Client: The site on my target, a DUF3168 domain-containing protein from Mesorhizobium, mixes aspartates and arginines with prolines and other nonpolar residues. How can an antibody Fv satisfy both kinds of charge while covering the nonpolar surface between them?

The target is: MTLSSEFQQRLRDIDPPLFRLVAGAAAWASLNGEPKTTPAAFVLVEEEHSGENERMTGNVLQRTEADVAVIIVTRNVSDATGGAAADDIEILKEAVRGALIGFEPTSVNNADVVEHISSNLLKAKNGHVWQRELFGAGYYLVEKS

The starting Fv is: VH: QVQLQESGPGLVKPSETLSLTCTVSGFPKPNPSDHWVRQAPGKGLEWLGVITPDGPTYYNTPFTSRLTISVDTSKNQFSLKLSSVTAADTAVYYCARVESGGKVHWGQGTLVTVSS VL: EIVLTQSPDFQSVTPKEKVTITCRASQSIDNYLHWYQQKPDQSPKLLIKHANPLVSGIPSRFSGSGSGTDFTLTINSLEAEDAATYYCQQKPDPISTFGQGTKLEIK

Predicted complex (target, then binder):
């Protein structure tokens, strides 16, 4: 299990389910236009930064910080009949945050709990809203013995 | 450590309203979803409905006109009201809470008999 | 309106045997299928969520597989304590349903 797949499983565990599609980097890379099903969430490990080895002797130990993005894509339906899609982005953002903030990944060594970093609108076009939710995950890289 | 307990009358007369409360104890969890499920004697599980963390309720189709699920967050309780009951509503009623991480907690169930 | 059909309805089984229970959905539910165990006079107990992952504390003799419409729960070496009724549950949206149940008894 990878950090990305663990984040994806957390989003699939949202009850009741809000996302019709939860996927990773491969699906994101192959996306042509809007996803066929919405609401959709794409989990991307955008960056990993490792510090220096923290040990003078013994096995290598490095603190690592990962930036994990969740890209939310939903259809922006006209408000003429109730505006559910426009309201859904705020519901979807809160659901993603509720699933991810404070959880402790087990796919990596000695993980800290996940924290929210930032949120920004990527684009709003062709009847769709694309929101980026960025999370921080801290853990250690260790030398195998 | 989280525990759910159903409470309410065990006997309800036909045409009246069945009313149950689920009390949740243990460590507080923000933003749960709270479900009701029932099981008629000798029969399978029947999902009744859910109240979501953000407030919307969703009901199984046969119950949309008779079922109300509500929550009292200050008491850590959620409730079921089923109106116009008949003998067909006799069942063990279970409450269940789903946490944000997908963990599910079940109550022990309470038998409600609909009889005159 | 998603209907789950389990098979078989009932099976009498010998300890140590491999047991397979199937659940078929009337339309695709991706992997939003869960498996529950219910012993007599007890609450349901979640065994497997999202078709495959075991819930913490569930013995490794239980396994789940499938996606889309066809799902399987397997007990690799049946133990006497596994005598119970097993239900699949679908949850691809807020409205959920259970299968009719599969009762396992020990010979």
């Amino acid at each position: 299990m990878t950090l990305s797949s663990e984040f994806q499983q957390r989003l699939r565990d949202i009850d009741p389910p809000l996302f019709r599609l939860v996927a990773g980097a491969a699906a994101w890379a192959s996306l042509n236009g809007e996803p066929k099903t919405t609401p959709a969430a794409f989990v991307l490990v955008e960056e990993e930064h490792s510090g220096e080895n923290e040990r003078m002797t013994g096995n290598v130990l490095q603190r690592t910080e990962a930036d994990v993005a969740v890209i939310i894509v939903t259809r922006n339906v006209s408000d003429a009949t109730g505006g559910a899609a426009a309201d859904d982005i705020e519901i979807l953002k809160e659901a993603v945050r509720g699933a991810l903030i404070g959880f402790e990944p087990t796919s990596v060594n000695n993980a800290d709990v996940v924290e929210h970093i930032s949120s920004n609108l990527l684009k709003a076009k062709n009847g769709h809203v694309w929101q980026r939710e960025l999370f921080g995950a801290g853990y250690y890289l260790v030398e195998k013995s | 450590q989280v525990q759910l307990q159903e409470s309410g009358p065990g006997l309800v007369k036909p045409s009246e309203t069945l009313s149950l409360t689920c009390t949740v104890s243990g460590f507080p969890k923000p933003n749960p979803s709270d479900h009701w499920v029932r099981q008629a004697p000798g029969k399978g599980l029947e999902w009744l409905g859910v109240i979501t963390p953000d407030g919307p309720t969703y009901y199984n189709t046969p119950f949309t006109s008779r079922l109300t699920i509500s929550v009292d967050t200050s008491k850590n309780q959620f409730s079921l009201k089923l109106s116009s009951v008949t003998a067909a509503d006799t069942a063990v009623y279970y409450c269940a809470r789903v946490e944000s991480g997908g963990k599910v907690h079940w109550g022990q169930g309470t038998l409600v008999t609909v009889s005159s | 309106e998603i209907v789950l059909t389990q098979s078989p309805d009932f099976q009498s089984v010998t300890p140590k045997e491999k047991v397979t229970i199937t659940c078929r959905a009337s339309q695709s539910i991706d992997n939003y299928l869960h498996w529950y165990q219910q012993k007599p006079d007890q609450s349901p107990k979640l065994l497997i969520k999202h078709a495959n992952p075991l819930v913490s504390g569930i013995p490794s003799r239980f396994s789940g597989s499938g996606s889309g419409t066809d799902f399987t729960l397997t007990i690799n070496s049946l133990e006497a304590e596994d005598a119970a009724t097993y239900y699949c549950q679908q949850k691809p949206d807020p409205i959920s349903t259970f299968g009719q149940g599969t009762k396992l008894e020990i010979k």

Consultant: We can compare each variant with the working design, the best one so far. Every structure and change in binding here is a computer prediction, not a measurement. Numbering is sequential along each chain; H: and L: mark the heavy and light chains, and unprefixed residues belong to the target.

Client: What does H:proline 56 to arginine do in CDR-H2?

Consultant: Predicted affinity stays about the same. The proline has no steady contact with the target, and the arginine only grazes Ile91, apparently too lightly to matter. The working design stays as it is.

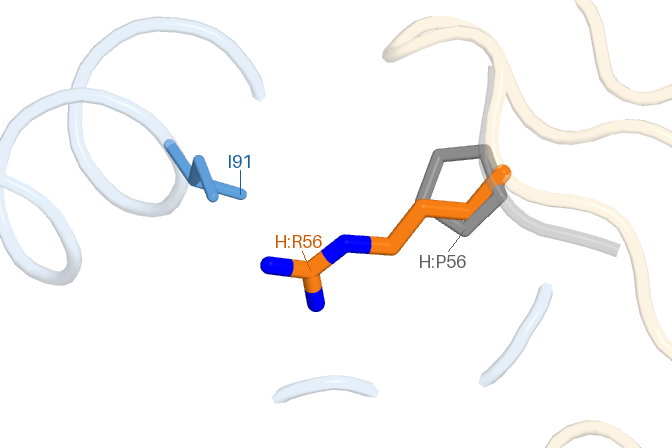
H:proline 56 to arginine near Ile91, with the old side chain in gray, the new one in orange and target residues in blue. These views use one predicted model apiece and draw its polar contacts as dashes; the description keeps to bonds found in a majority of the models.

Client: And H:serine 33 to arginine, in CDR-H1?

Consultant: That is expected to hurt badly. The serine rests against Asp15 and hydrogen bonds to both its side chain and its backbone. With arginine, no reliable binding arrangement emerges. The charge would suit an aspartate, so the likely trouble is size.

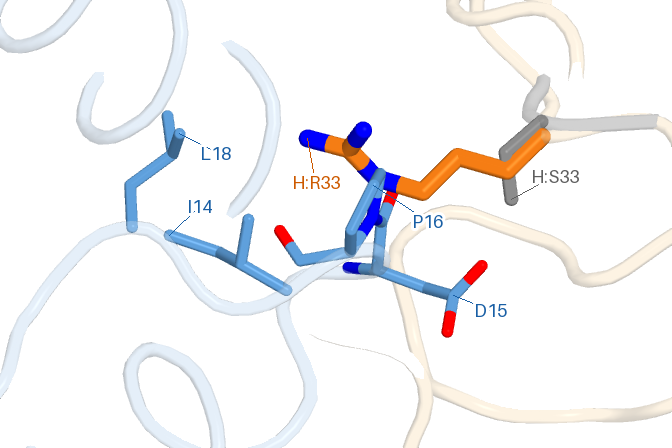
H:serine 33 to arginine, laid onto the earlier design's pose beside Ile14, Asp15, Pro16 and Leu18.

Client: How does L:asparagine 31 to aspartate fare in CDR-L1?

Consultant: It is predicted to strengthen binding, and it enters the working design. The asparagine hardly reaches Arg12, whereas the similarly sized aspartate forms a salt bridge with it, the probable source of the gain. Elsewhere, H:Ser100 gains packing and a hydrogen bond at Gly98, while L:Tyr32 loses its hydrogen bond to the Phe19 backbone and L:His50 stops packing against Asp13.

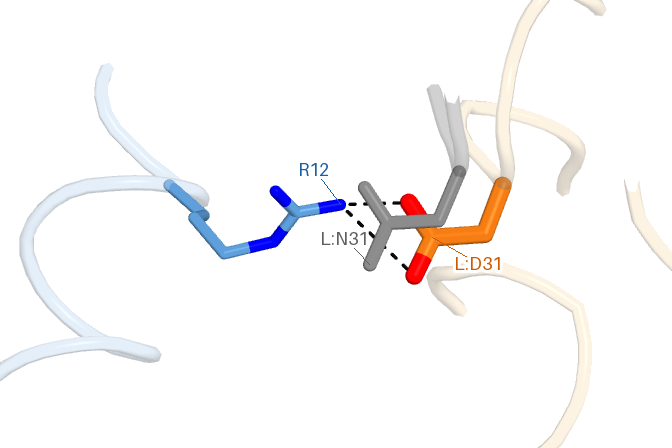
L:asparagine 31 to aspartate, shown with Arg12.

Client: What about H:glycine 102 to arginine, in CDR-H3?

Consultant: Predicted affinity decreases sharply. The glycine just brushes Asp13, and the arginine variant cannot be placed on the target with confidence. There may be no room for a side chain, or the loop may need glycine's backbone freedom.

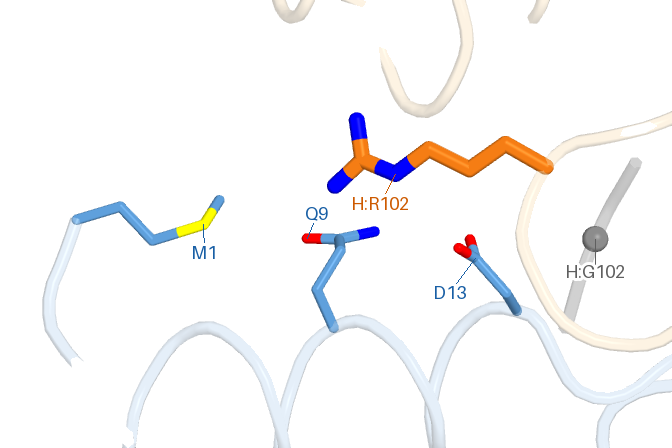
H:glycine 102 to arginine, laid onto the earlier design's pose beside Met1, Gln9 and Asp13.

Client: In the same loop, what comes of H:serine 100 to phenylalanine?

Consultant: It comes out behind in the prediction. The serine packs against Gly98 and hydrogen bonds to its backbone; the ring instead lies against Arg10, Asp13, Ile14 and Ala99. H:Val50 and H:Tyr58 pick up Pro16 and L:Tyr32 regains its hydrogen bond, while L:Lys49 loses packing on Asp13. Despite the added contacts, a bulky nonpolar ring may sit poorly among these charged residues.

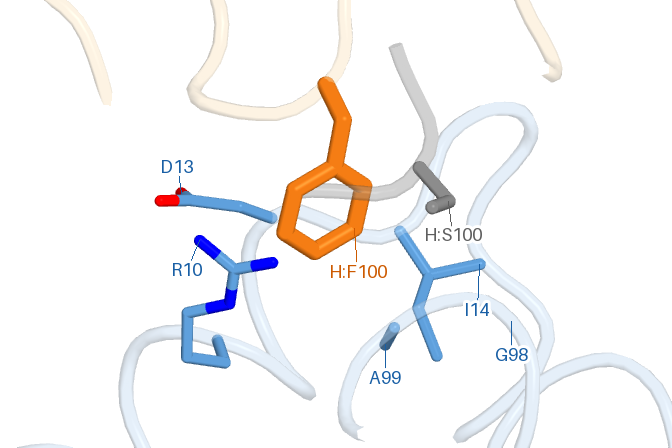
H:serine 100 to phenylalanine, shown with Arg10, Asp13, Ile14, Gly98 and Ala99.

Client: What is the effect of H:aspartate 54 to threonine, in CDR-H2?

Consultant: The prediction is about level, so the aspartate stays. Its packing against Ile91 disappears with threonine, while L:Tyr32 regains the hydrogen bond to the Phe19 backbone. These changes may cancel, or both may be minor.

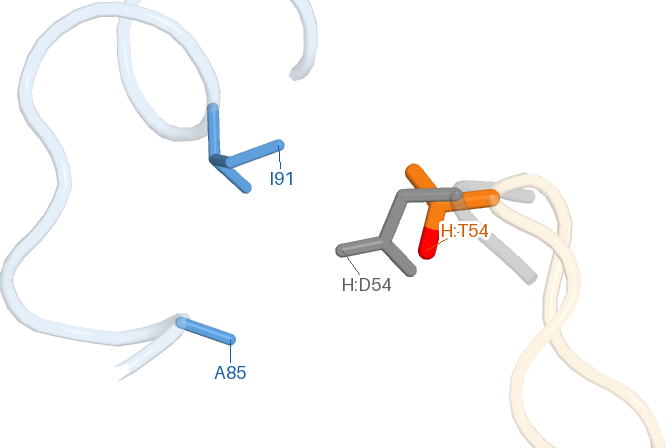
H:aspartate 54 to threonine, shown with Ala85 and Ile91.

Client: And L:proline 92 to tyrosine, in CDR-L3?

Consultant: This mutation is expected to enhance affinity and is carried forward. The proline only skims Pro17. The tyrosine packs against Arg20 and hydrogen bonds to it through its own backbone. An aromatic ring suits arginine's long, flat-ended side chain, and removing proline may free the backbone to adjust. H:Val50 and H:Tyr58 also settle against Pro16, although packing is lost between H:Ser100 and Gly98, L:Tyr32 and Pro17, and L:Lys49 and Asp13.

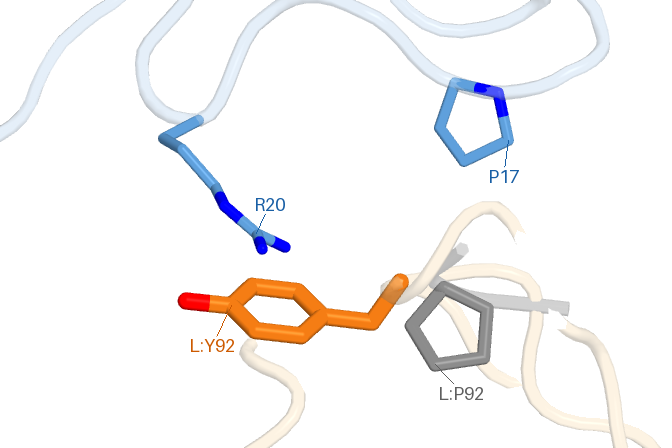
L:proline 92 to tyrosine, shown with Pro17 and Arg20.

Client: How about H:asparagine 31 to glutamine, in CDR-H1?

Consultant: Binding is predicted to be essentially unchanged, and the mutation is not kept. The longer amide turns a glancing contact with Gly98 into real packing, but that seems to add little.

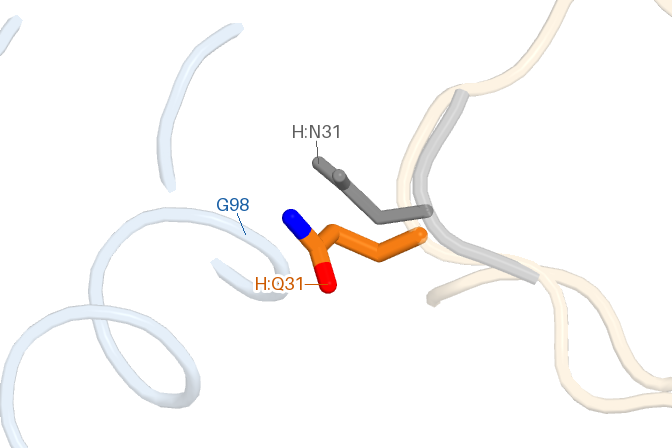
H:asparagine 31 to glutamine, shown with Gly98.

Client: What does H:serine 33 to histidine do?

Consultant: It is predicted to weaken binding greatly. In the working design, the serine packs against Asp15 and hydrogen bonds to it; with histidine, there is no dependable pose. Histidine can also donate a hydrogen bond, but its ring probably does not fit where the hydroxyl does.

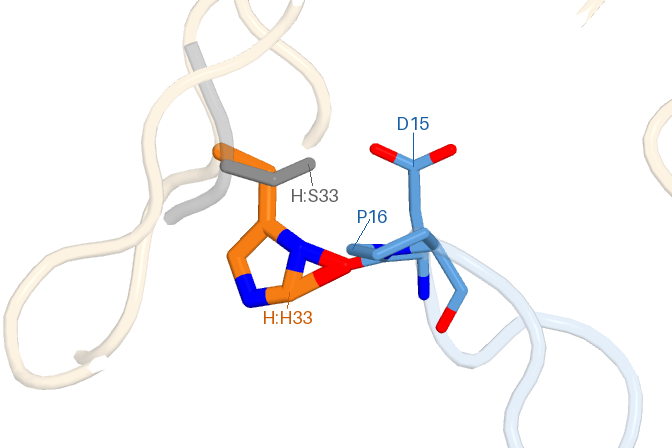
H:serine 33 to histidine, shown with Asp15 and Pro16.

Client: And H:serine 33 to asparagine?

Consultant: That is expected to reduce affinity too, though less severely. Asparagine still lies against Asp15, but bonds to its backbone instead of its side chain. This suggests that the serine's bond to the carboxylate matters, along with its small size.

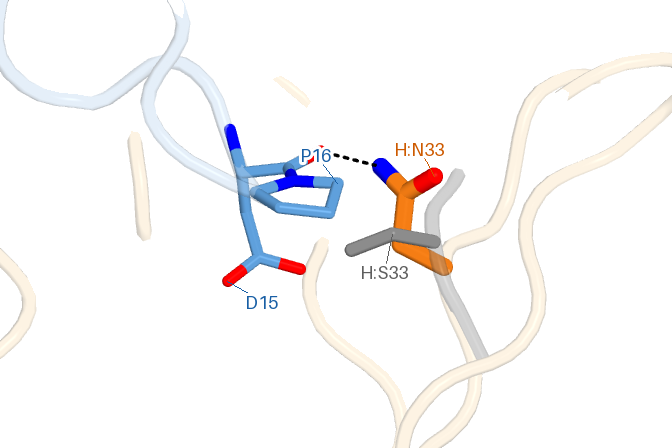
H:serine 33 to asparagine, shown with Asp15 and Pro16.

Client: Back in CDR-H3, how does H:serine 100 to proline fare?

Consultant: Predicted affinity increases, and the proline joins the working design. The serine's hydrogen bond to the Gly98 backbone gives way to faint contacts with Arg10, Gly98 and Ala99, so contacts do not explain the gain. Proline may steady the loop in a useful shape without phenylalanine's bulk.

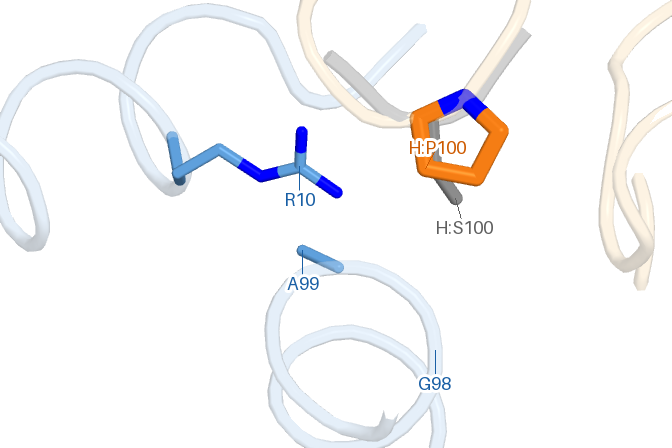
H:serine 100 to proline, shown with Arg10, Gly98 and Ala99.

Client: What about H:aspartate 54 to serine?

Consultant: It is expected neither to help nor to hurt, so the aspartate remains. In this working design the aspartate has no steady target contact, and serine merely brushes Ile91. L:His50 loses a hydrogen bond to Arg12 at no evident cost.

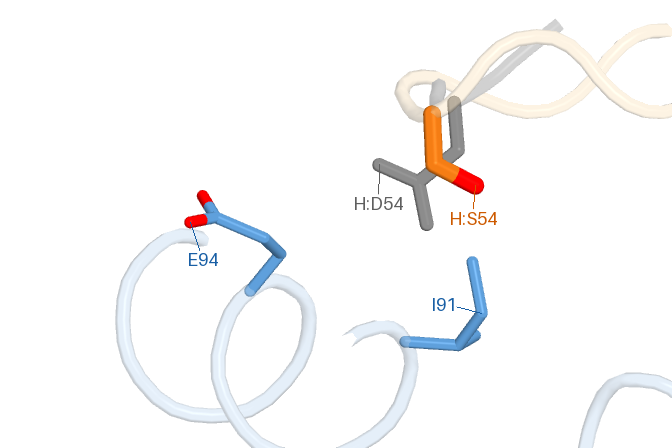
H:aspartate 54 to serine, shown with Ile91 and Glu94.

Client: What happens with H:valine 98 to aspartate, in CDR-H3?

Consultant: That variant comes out far behind in the prediction. The valine packs against Asp15, and with aspartate no convincing complex emerges. Placing one carboxylate against another, in a spot probably sheltered from water, is likely to be strongly repulsive.

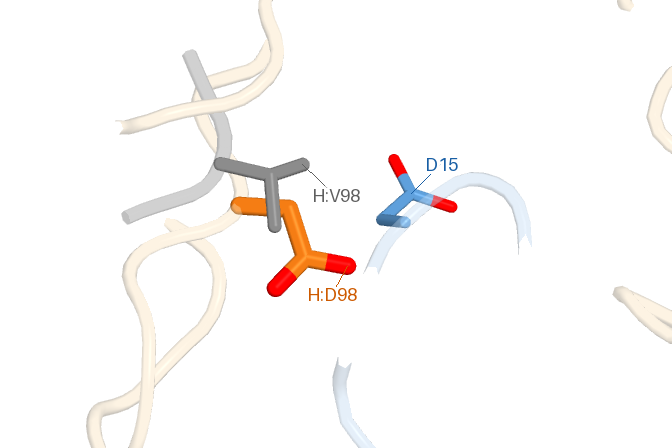
H:valine 98 to aspartate, shown with Asp15.

Client: And L:lysine 91 to arginine, in CDR-L3?

Consultant: Predicted affinity holds about steady, and the lysine stays. Both side chains form a salt bridge with Asp15, though the arginine variant loses the hydrogen bond from L:His50 to Arg12. The positive charge seems to matter more than which group carries it.

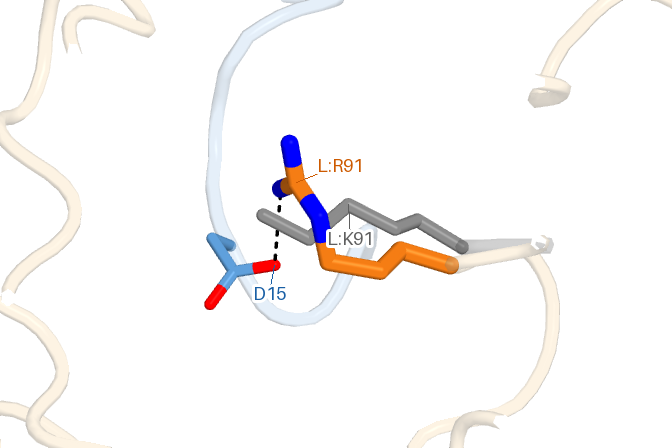
L:lysine 91 to arginine, shown with Asp15.

Client: What does H:serine 33 to arginine do in the present working design?

Consultant: Again it is expected to hurt badly. This time the arginine has a modelled position, packing against Asp15 and Pro16 and bonding to the Asp15 backbone. Yet it forms no salt bridge, and the serine's bond to the carboxylate is gone. It appears too long to engage that charge from here.

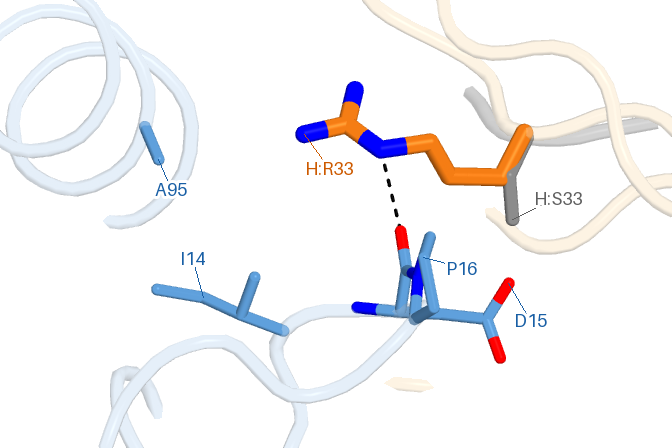
H:serine 33 to arginine, shown with Ile14, Asp15, Pro16 and Ala95.

Client: How does H:glycine 101 to phenylalanine fare in CDR-H3?

Consultant: It is predicted to weaken binding. The glycine lightly touches Arg10 and Asp13, while the ring packs against Arg10. That contact does not account for the loss; the added bulk may crowd the loop or disturb a turn that favors glycine.

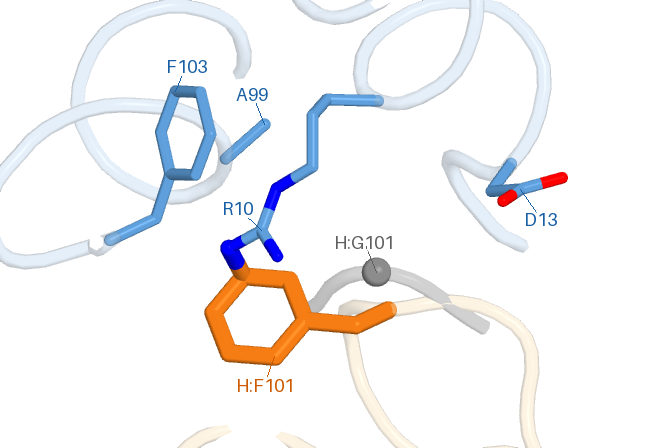
H:glycine 101 to phenylalanine, shown with Arg10, Asp13, Ala99 and Phe103.

Client: And H:proline 56 to arginine in the present working design?

Consultant: Here it comes out ahead in the prediction and is kept. The proline still has no steady contact, but the arginine now packs against Ile91, presumably through the nonpolar stretch of its side chain. The same mutation is neutral in the starting design, so the intervening mutations may shift the interface enough to bring Ile91 within reach.

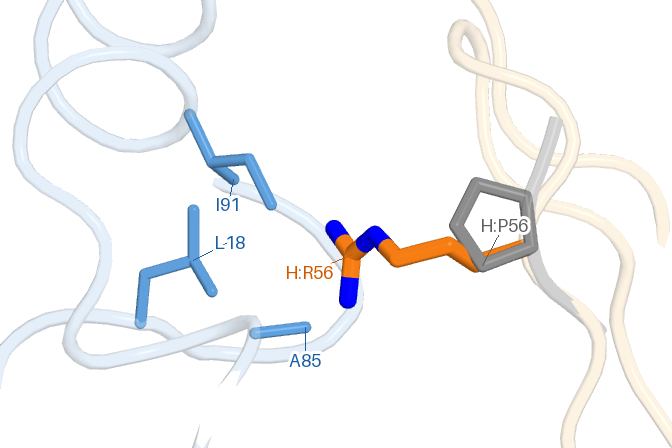
H:proline 56 to arginine, shown with Leu18, Ala85 and Ile91.

Client: Which design ranks highest overall?

Consultant: The one combining L:asparagine 31 to aspartate, L:proline 92 to tyrosine, H:serine 100 to proline and H:proline 56 to arginine. It comes out far ahead of the start in the prediction, with a confidently modelled interface.

Its sequence is: VH: QVQLQESGPGLVKPSETLSLTCTVSGFPKPNPSDHWVRQAPGKGLEWLGVITPDGRTYYNTPFTSRLTISVDTSKNQFSLKLSSVTAADTAVYYCARVEPGGKVHWGQGTLVTVSS VL: EIVLTQSPDFQSVTPKEKVTITCRASQSIDDYLHWYQQKPDQSPKLLIKHANPLVSGIPSRFSGSGSGTDFTLTINSLEAEDAATYYCQQKYDPISTFGQGTKLEIK

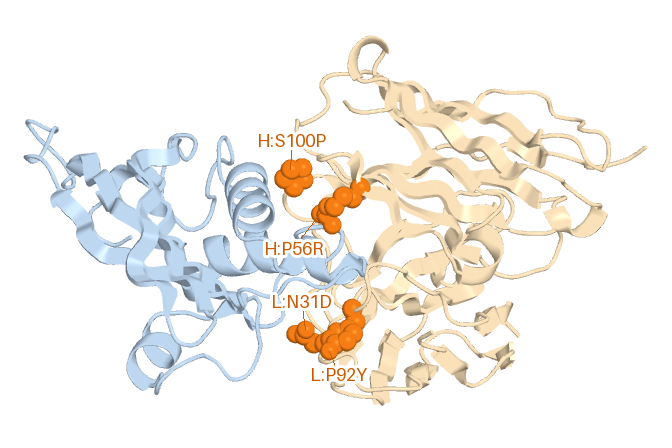
The whole final complex, with the target in pale blue, the binder in pale orange and the side chains that differ from the start as orange spheres.

Client: So what does this target want from a binder?

Consultant: The predictions favor a close fit around Asp15: a small hydroxyl at H:Ser33, another hydrogen bond from H:His35, nonpolar packing from H:Val98 and a positive charge at L:Lys91, where arginine serves about equally. Around that center, they favor an acid at L:Asp31 for Arg12, an aromatic ring at L:Tyr92 for Arg20, a long side chain at H:Arg56 that can reach Ile91, and the compact, rigid H:Pro100.

Other contacts support the modelled interface, though no variant tests them directly. L:Lys49 and L:His50 engage Asp13, L:Tyr32 bonds to the Phe19 backbone, and H:Thr52, H:Tyr58 and L:Pro94 cover Pro16. H:Asn31 and H:Asp54 appear tolerant of modest changes.

The predictions disfavor larger replacements for H:Ser33, an acid in place of H:Val98, and bulky side chains at heavy-chain positions 100 to 102. An opposite charge or an extra contact seems to pay off only where the side chain also fits.